# Reading a binding site: a minibinder against a caspase family protein

Start with a histidine. In this target, a caspase family protein from Pseudomonas, it sits in a Ser-Gly-His-Gly-Gly stretch at the end of a β-strand. Caspase-like proteases typically cut proteins with a histidine and a cysteine.

Target: MNSNGYPQGHALLIGVANYQHISRLPNAILNDVNDVAATLSSPDYCGYHPTNVVTLLDANATRTAVLAGLDELVTRAGPDDTVCVFFSGHGGIVGDPGIEDTVLLTVDGDLADIENTSISSNELGMLRSTCRAAAASCNFPGTYSVIGRKVTEKSCTESFFDRFSVLNAN

The starting binder has 76 residues.

Starting design: MKRLKIYHRFMILRKGNDTLKFSVSIEDSDEGGKFRVTVQKNDEVKEYEIDSSVLDEYLREKLLEFIRAMLEFLLS

Modelled complex:
Amino acid sequence: MNSNGYPQGHALLIGVANYQHISRLPNAILNDVNDVAATLSSPDYCGYHPTNVVTLLDANATRTAVLAGLDELVTRAGPDDTVCVFFSGHGGIVGDPGIEDTVLLTVDGDLADIENTSISSNELGMLRSTCRAAAASCNFPGTYSVIGRKVTEKSCTESFFDRFSVLNAN
Amino acid sequence: MKRLKIYHRFMILRKGNDTLKFSVSIEDSDEGGKFRVTVQKNDEVKEYEIDSSVLDEYLREKLLEFIRAMLEFLLS
């Protein structure tokens, strides 16, 4: 419903401290999600419309709920919109040396069944620019798509990396 | 092969063909030792180690600075 053509921001924010099957993290982890949500929604900062920012915390952050949230992002976001996925919690590493993948462990995360209780890098690739149109036409551009189109001034992005370089140089 | 890694913060920003990932992780029980920070823009990756004993609050503030800076550039 963007008849005016203005790009919008969309976010799925996930925070897990109270895991069911693996070691728990401090509840302060959940503050990360709330702080990101406040920054994204604030008119003084990013100005995302609140209905575009979805938060899944602890018991709500199951694999099923996260995948549903990712699917909603790709359905909702236009090709020029910005998509933000934020996760705070445990990660997992799967696979052999040289072909390892990092996965995000959802609240139901279980190392004995990690493939069904985590979010893989391939599943994060669901952030495709043509999902709704491709489902109708059966013509996907490649196996991995970006949700929206973005044009970023290179100098701005490089300035940000310089900030992190200063912090880590010492 | 499966290993547990403590990820405190992980973020993907996607717009068009550009992707920015930010990650801060600790492996195992070395919480007070060193954090690994990874910043990736498309295919370019930089990794850093931060040697700090006050890790959660420090990294939280830096995560917020990162988010604000990138979103200000993307959402003029």

That histidine is His90. The binder's first strand runs beside the target strand that leads into it, pairing backbone to backbone from Val83 to Gly95. The binder's helix lies nearby, reaching Asp35, Val36 and Tyr45. All structures and outcomes here come from computation; none has been measured at the bench.

Each design below is compared with the baseline, the best design so far.

## The pairing strand

The first design carries three mutations: His8Leu, Lys62Tyr and Glu65Arg. In the baseline, His8 makes slight contact with the target's Phe87, Ser88 and Gly89. On the helix, Lys62 grazes Phe164 and Leu167, and Glu65 touches nothing consistently. Does this variant gain or lose affinity for the target?

Result: Neither; predicted affinity is about the same, and the baseline stays. Leu8 now rests against Phe87 and Gly91 and pairs with Gly89 through its backbone. Tyr62 makes only slight contact, and Arg65 none that lasts. The added strand contacts bring no predicted gain, and the contacts don't say why.

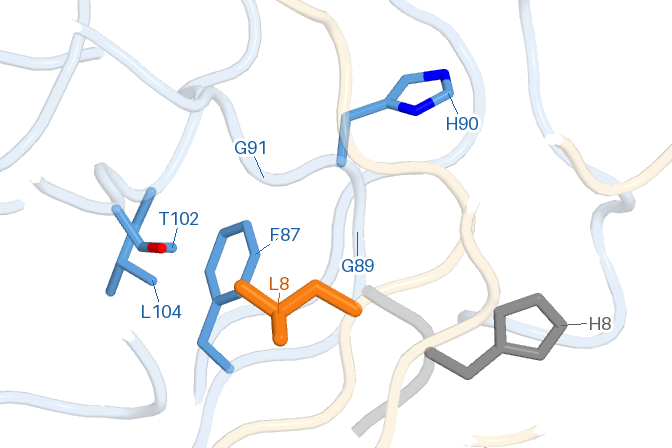
His8Leu, with the old side chain in gray, the new one in orange and target residues, including Phe87, Gly89 and Gly91, in blue. Here and below, any dashes link polar atoms that lie close in one sampled model; a bond that most other predictions lack is treated as absent in the text.

Next is Lys5Phe alone. Lys5 pairs with Gly91 through its backbone, and its side chain lies against Gly91 and Ile93. Does Lys5Phe compromise recognition of the target?

Result: Yes, recognition is predicted to be worse, so the baseline stays. The model doesn't settle on a reliable arrangement, so there are no new contacts to read. One possible reason is size: a bulky aromatic ring may be hard to fit here.

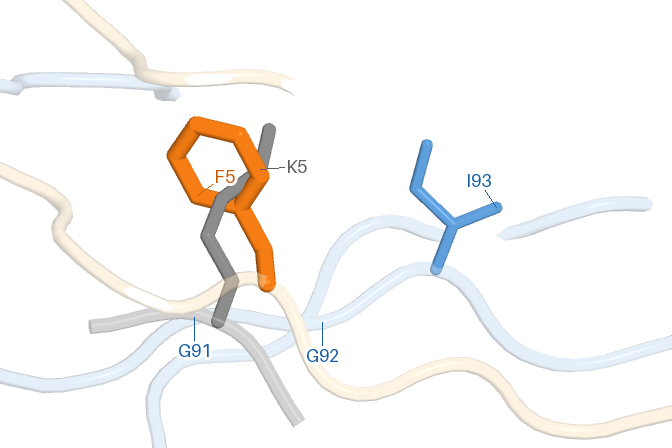
Lys5Phe beside the target's Gly91, Gly92 and Ile93.

Now Arg3Val, Tyr58Met and Phe73Val come together. Arg3 pairs with Ile93 through its backbone and forms a salt bridge with Glu100. Tyr58 has no lasting contact, and Phe73 only brushes Phe160. Do these mutations damage binding?

Result: They do; binding is predicted to suffer, and the baseline is kept. Again the modelled placement is unreliable. Valine cannot form the salt bridge to Glu100, which may contribute, but the three mutations can't be separated.

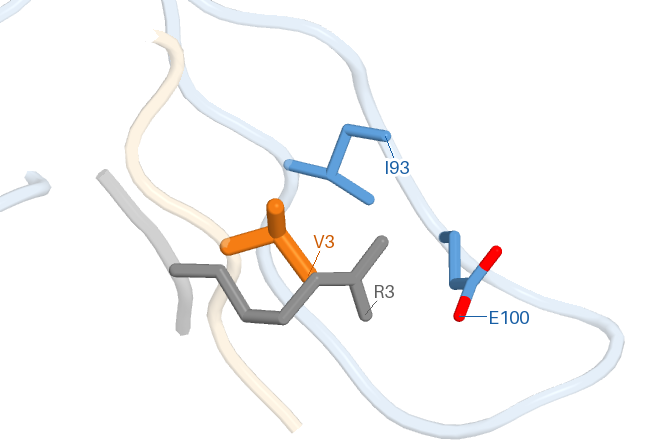
Arg3Val near the target's Ile93 and Glu100.

Leu13Val is a small change. Leu13 sits against Cys84. In which direction does the mutation shift affinity?

Result: Upward; affinity is predicted to improve, and this design becomes the baseline. Val13 still touches Cys84, while the binder resettles and Arg14 gains a side-chain hydrogen bond to the backbone of Leu127. Valine, branched next to the backbone, generally favors strands, which may help.

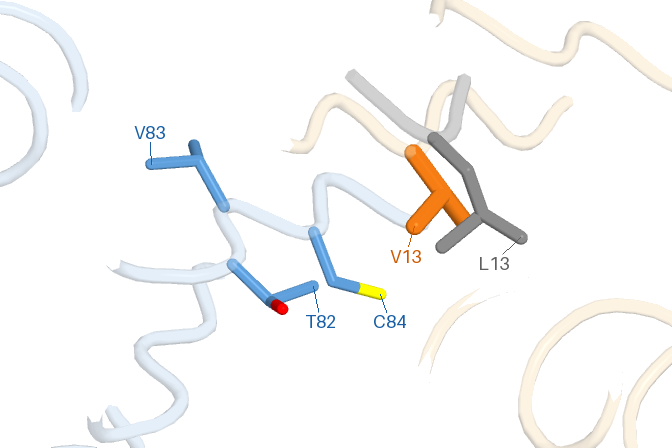
Leu13Val near the target's Thr82, Val83 and Cys84.

## The Phe160 and Leu167 side

Imagine a binder that differs from the baseline only by Phe73Arg. Phe73, on the helix, lies against Phe160. How does its affinity compare?

Result: Lower than the baseline, by prediction, so the mutation is dropped. Arg73 finds no lasting partner, and contacts elsewhere disappear, including those of Lys15 with Thr82 and Leu20 with Phe160. Replacing an aromatic ring with a charged chain probably gives up favorable contact with Phe160.

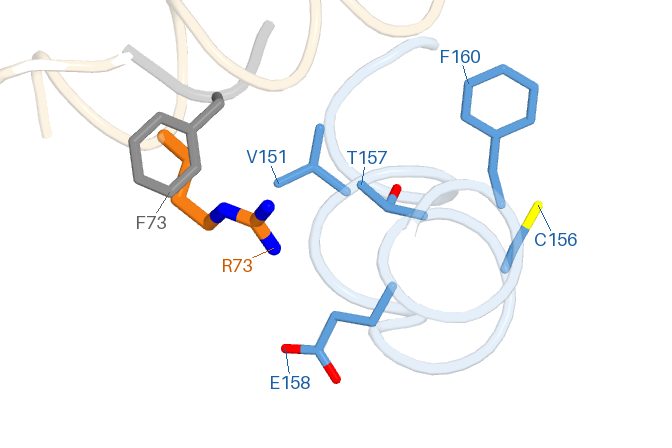
Phe73Arg near the target's Phe160, Cys156 and Val151.

Ile50Thr changes a different binder strand, where Ile50 meets Leu167. Does this variant gain or lose affinity?

Result: It is predicted to lose affinity, and the baseline stays. Thr50 has no lasting contact. Arg68 gains a hydrogen bond to Thr39 as the binder moves, but that doesn't make up the difference. Threonine is smaller and more polar than isoleucine, a likely poorer match for a greasy neighbor.

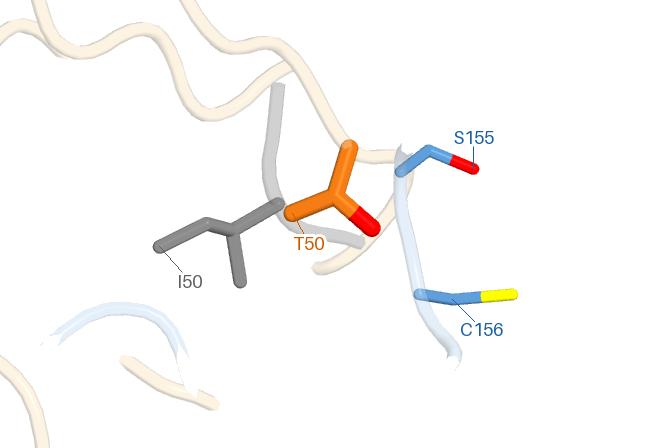
Ile50Thr near the target's Ser155 and Cys156.

## Strand ends and strand center

Three mutations arrive together: Leu4Ile, Arg14Met and Gly16Gln. Leu4 rests on His90. Arg14 pairs with Val83, hydrogen-bonds to the backbone of Leu127 and lies along Leu127, Arg128 and Cys131. Gly16 lightly touches Pro79, Asp81 and Cys131. Is recognition compromised?

Result: Yes, severely, according to the prediction; the baseline stays. No reliable placement emerges. Methionine can't replace arginine's hydrogen bond, and glutamine adds bulk where glycine had none, but the blame can't be divided.

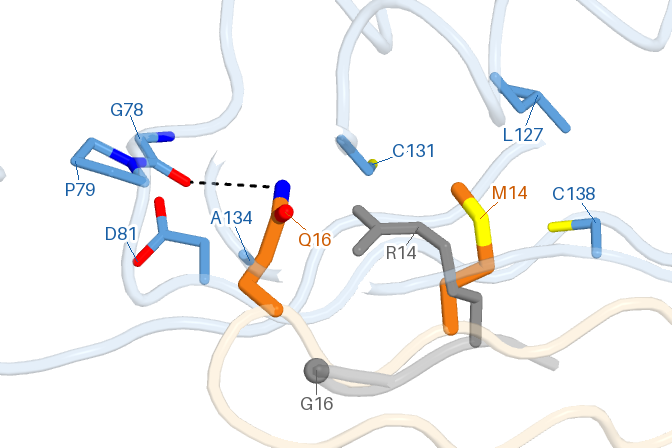
Arg14Met and Gly16Gln near the target's Leu127, Cys131, Pro79 and Asp81.

Another design combines Phe10Arg, Tyr48Lys and Met70Arg. Phe10 pairs with Phe87 through its backbone and nestles against Leu104 and Leu124. Tyr48 touches Leu167 and Asn168, and Met70 touches Phe160. Do these mutations damage binding?

Result: They do, and the predicted loss is large; the baseline is unchanged. The model can't place this variant reliably. Putting positive charge among hydrophobic partners is a plausible cause, though no single mutation can be singled out.

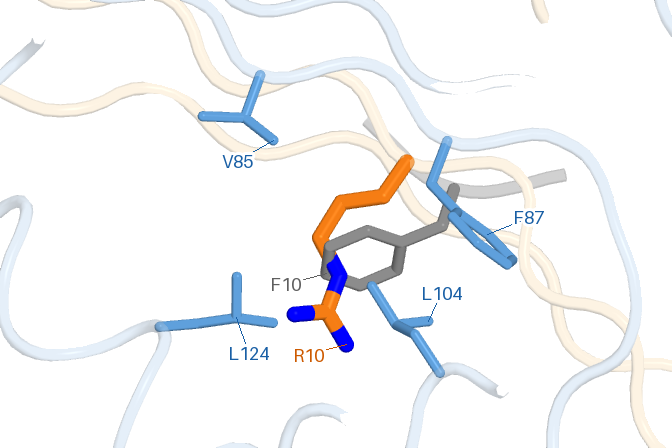
Phe10Arg, laid onto the earlier design's pose, near the target's Phe87, Leu104 and Leu124.

## Tyr45 and Leu127

Arg68Glu reverses a charge on the helix. Arg68 touches Tyr45 and hydrogen-bonds to it. Which way does affinity shift?

Result: Downward; predicted affinity drops, and the baseline stays. Glu68 still touches Tyr45, but the hydrogen bond is gone, and Ala69 loses its contact with Arg163. The missing hydrogen bond may explain part of the loss.

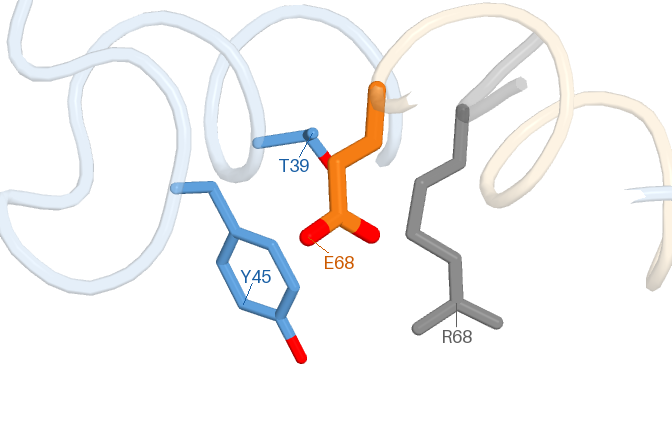
Arg68Glu near the target's Thr39 and Tyr45.

Now picture the baseline with only Arg14Ile. Arg14 still has the contacts described earlier: pairing with Val83, a hydrogen bond to the backbone of Leu127, and contact with Leu127, Arg128 and Cys131. How does the new affinity compare?

Result: Higher, by prediction, and this design becomes the baseline. Ile14 loses the side-chain hydrogen bond but keeps the strand pairing and all three neighbors. Like valine, isoleucine is branched next to the backbone and suits a strand, a possible reason for the gain.

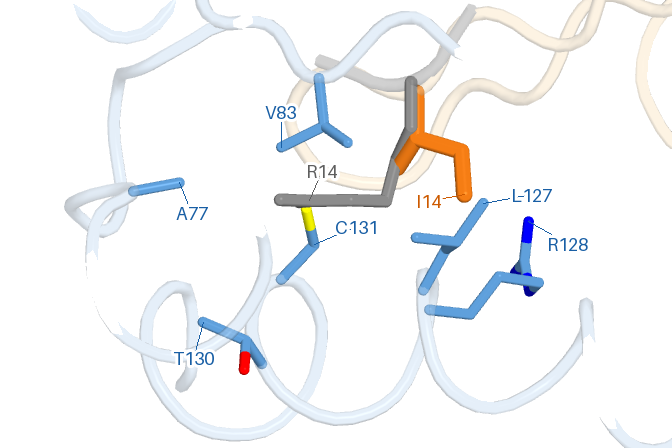
Arg14Ile near the target's Val83, Leu127, Arg128 and Cys131.

Leu64Tyr alters the helix, where Leu64 lies against Asp35. Does it gain or lose affinity?

Result: It is predicted to lose a great deal, so the baseline stays. Tyr64 has no lasting contact. The binder moves, Thr19 loses its hydrogen bond to Arg128, and Lys21 ends up near that same positive charge. Tyrosine's larger ring may not fit where leucine did.

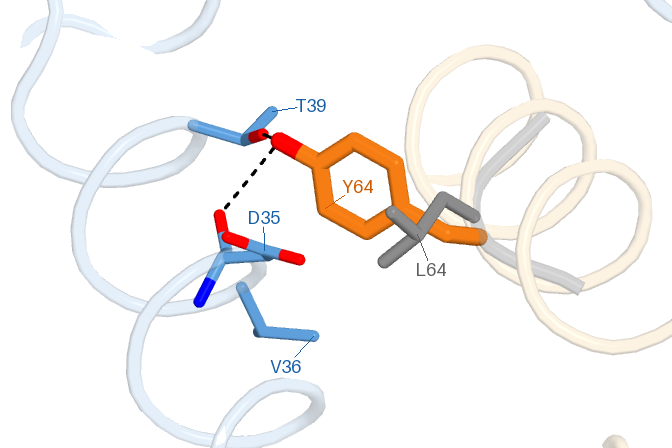
Leu64Tyr near the target's Asp35, Val36 and Thr39.

Back on the strand, Ile14Leu swaps one greasy side chain for another of equal size. Ile14 pairs with Val83 and touches Leu127, Arg128 and Cys131. Is recognition compromised?

Result: Yes, and by a wide predicted margin; Ile14 stays in the baseline. Leu14 keeps the pairing and touches Val83, Leu127 and Arg128, but not Cys131. Leucine lacks isoleucine's branch next to the backbone, which may matter, though the contacts alone hardly explain so large a loss.

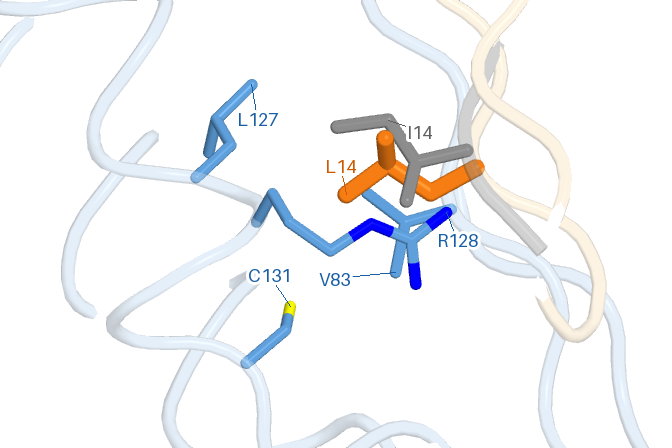
Ile14Leu near the target's Val83, Leu127, Arg128 and Cys131.

## The Phe160 and Phe161 patch

Lys41Ser replaces a long, charged side chain. Lys41 lies against Cys156, Phe160 and Phe161. Does its loss damage binding?

Result: It doesn't; binding is predicted to improve greatly, and this design becomes the baseline. Ser41 itself has no lasting contact. As the binder resettles, Tyr7 gains a hydrogen bond to Ser88, while His8 and Met11 lose contacts. Removing a charge from beside two aromatic rings may help, but the contacts don't account for the size of the gain.

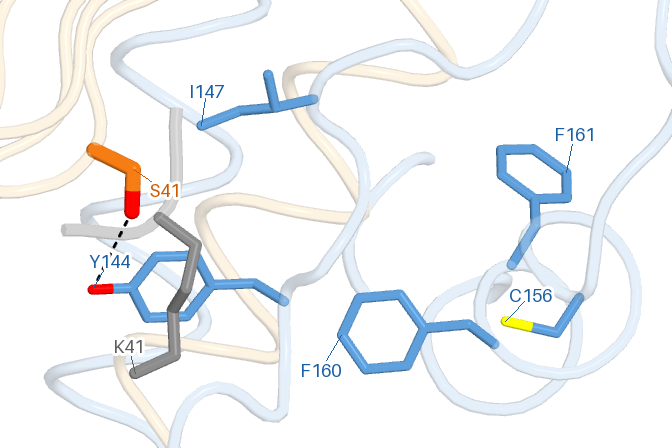
Lys41Ser near the target's Cys156, Phe160 and Phe161.

## From Gly91 to the binder's tail

Lys5Leu, Glu49Leu and Leu75Arg come as a set. Lys5 now pairs with Gly91, touches Gly91, Ile93 and Thr102, and hydrogen-bonds to Thr102. Its backbone also hydrogen-bonds to His90. Glu49 has no lasting contact, and Leu75 only skims Tyr45. In which direction does affinity move?

Result: Upward, by prediction, and all three mutations enter the baseline. Leu5 keeps both backbone interactions and touches Gly91, Gly92 and Ile93. Leu49 makes slight contact with Val151. Arg75 reaches Tyr6 and hydrogen-bonds to the backbone of Asn4. These new tail contacts may help, but the gain belongs to the set.

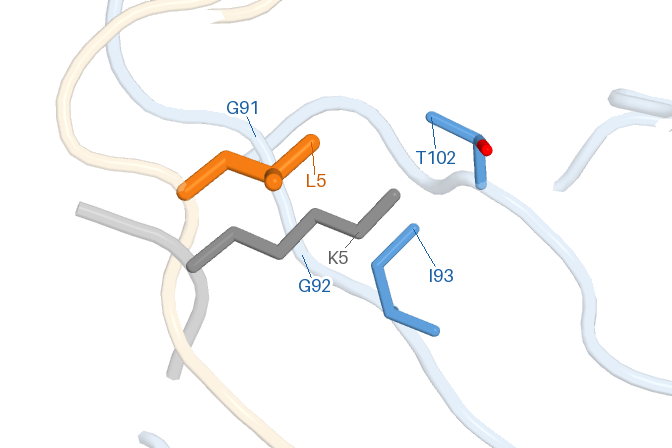
Lys5Leu near the target's Gly91, Gly92, Ile93 and Thr102.

Consider the baseline with Leu5Ala, Tyr7Trp and Ile12Tyr. Leu5 has the contacts just described. Tyr7 touches Ile29, Ser88 and Gly89 and hydrogen-bonds to Ser88. Ile12 pairs with Val85 and rests on it. How does affinity compare?

Result: Lower, by prediction; the baseline stays. Ala5 loses Gly92, and Trp7 keeps its hydrogen bond but loses contact with Ser88's surface and Gly89. Tyr12 still pairs with Val85 but leans on Leu127 instead. Changed side-chain size may disturb the fit, with no way to tell which mutation matters most.

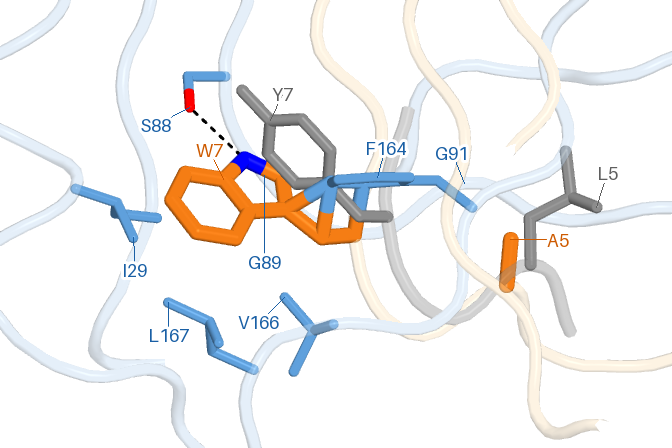
Tyr7Trp and Leu5Ala near the target's Ile29, Ser88, Gly89 and Gly91.

Lys2Met changes the strand's start. Lys2 touches Leu111 and hydrogen-bonds to its backbone. Does this variant gain or lose affinity?

Result: Neither; predicted affinity is roughly conserved, and the baseline stays. Met2 touches Val94, Leu111 and Ile114. Greater hydrophobic contact may offset the lost hydrogen bond.

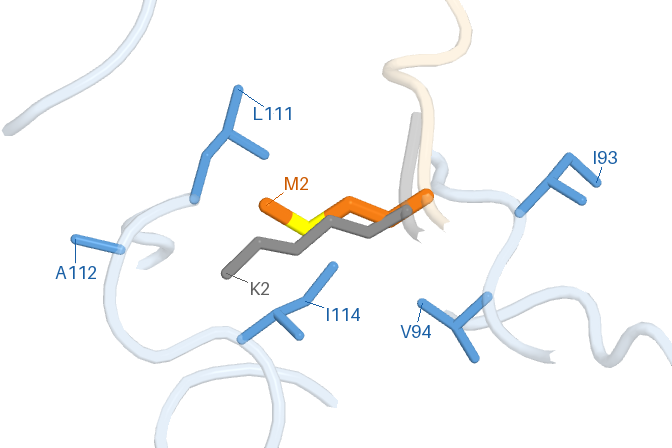
Lys2Met near the target's Val94, Leu111 and Ile114.

Tyr48Arg changes a residue that only grazes Arg149. Is recognition compromised?

Result: No, recognition is predicted to be about the same, and the baseline stays. Arg48 makes no lasting contact. A side chain with so little to do at the interface probably has little to lose.

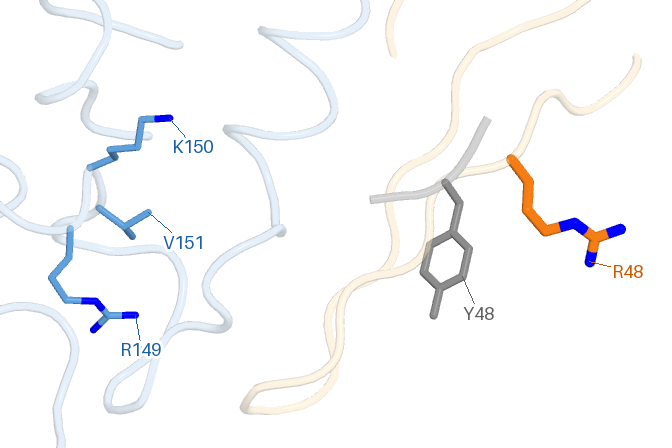
Tyr48Arg near the target's Arg149, Lys150 and Val151.

The overall best is therefore the design with Lys5Leu, Leu13Val, Arg14Ile, Lys41Ser, Glu49Leu and Leu75Arg, predicted to bind far better than the start.

Final design: MKRLLIYHRFMIVIKGNDTLKFSVSIEDSDEGGKFRVTVQSNDEVKEYLIDSSVLDEYLREKLLEFIRAMLEFLRS

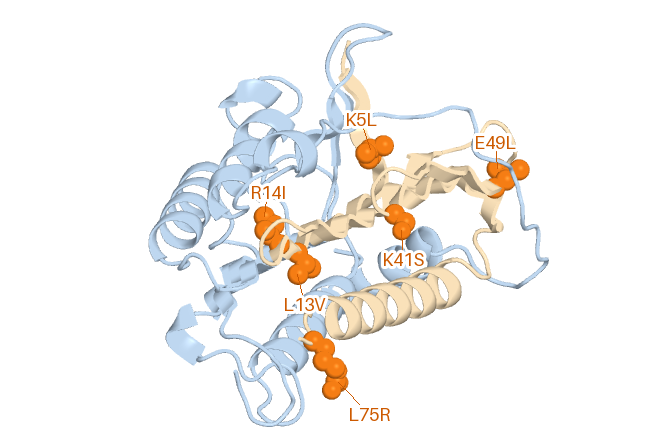
The whole final complex, with the target in pale blue, the binder in pale orange and the side chains that differ from the start as orange spheres.

## What this target wants from a binder

The predictions favor a strand that pairs along Val83 to Gly95, with side chains suited to each neighbor. Position 14, beside Leu127, favors isoleucine over arginine and leucine; methionine fails only in a group. Position 13 favors valine over leucine. Position 5 disfavors phenylalanine, while leucine succeeds as part of a set. Keeping Phe10 near Leu104 and Leu124, and Arg3 near Glu100, looks prudent, though their replacements were never tested alone.

On the helix, the predictions favor Leu64 by Asp35, Arg68 by Tyr45 and Phe73 by Phe160. Ile50 is also worth keeping. At position 41, near Phe160 and Phe161, small serine is strongly preferred to lysine. Arg75 may help at the tail, where Asn4 and Tyr6 are within reach.

Avoid charge in place of Phe73, extra bulk at position 64 and the loss of Arg68's positive charge. Positions 2 and 48 look more forgiving: Lys2Met and Tyr48Arg each leave predicted affinity about level.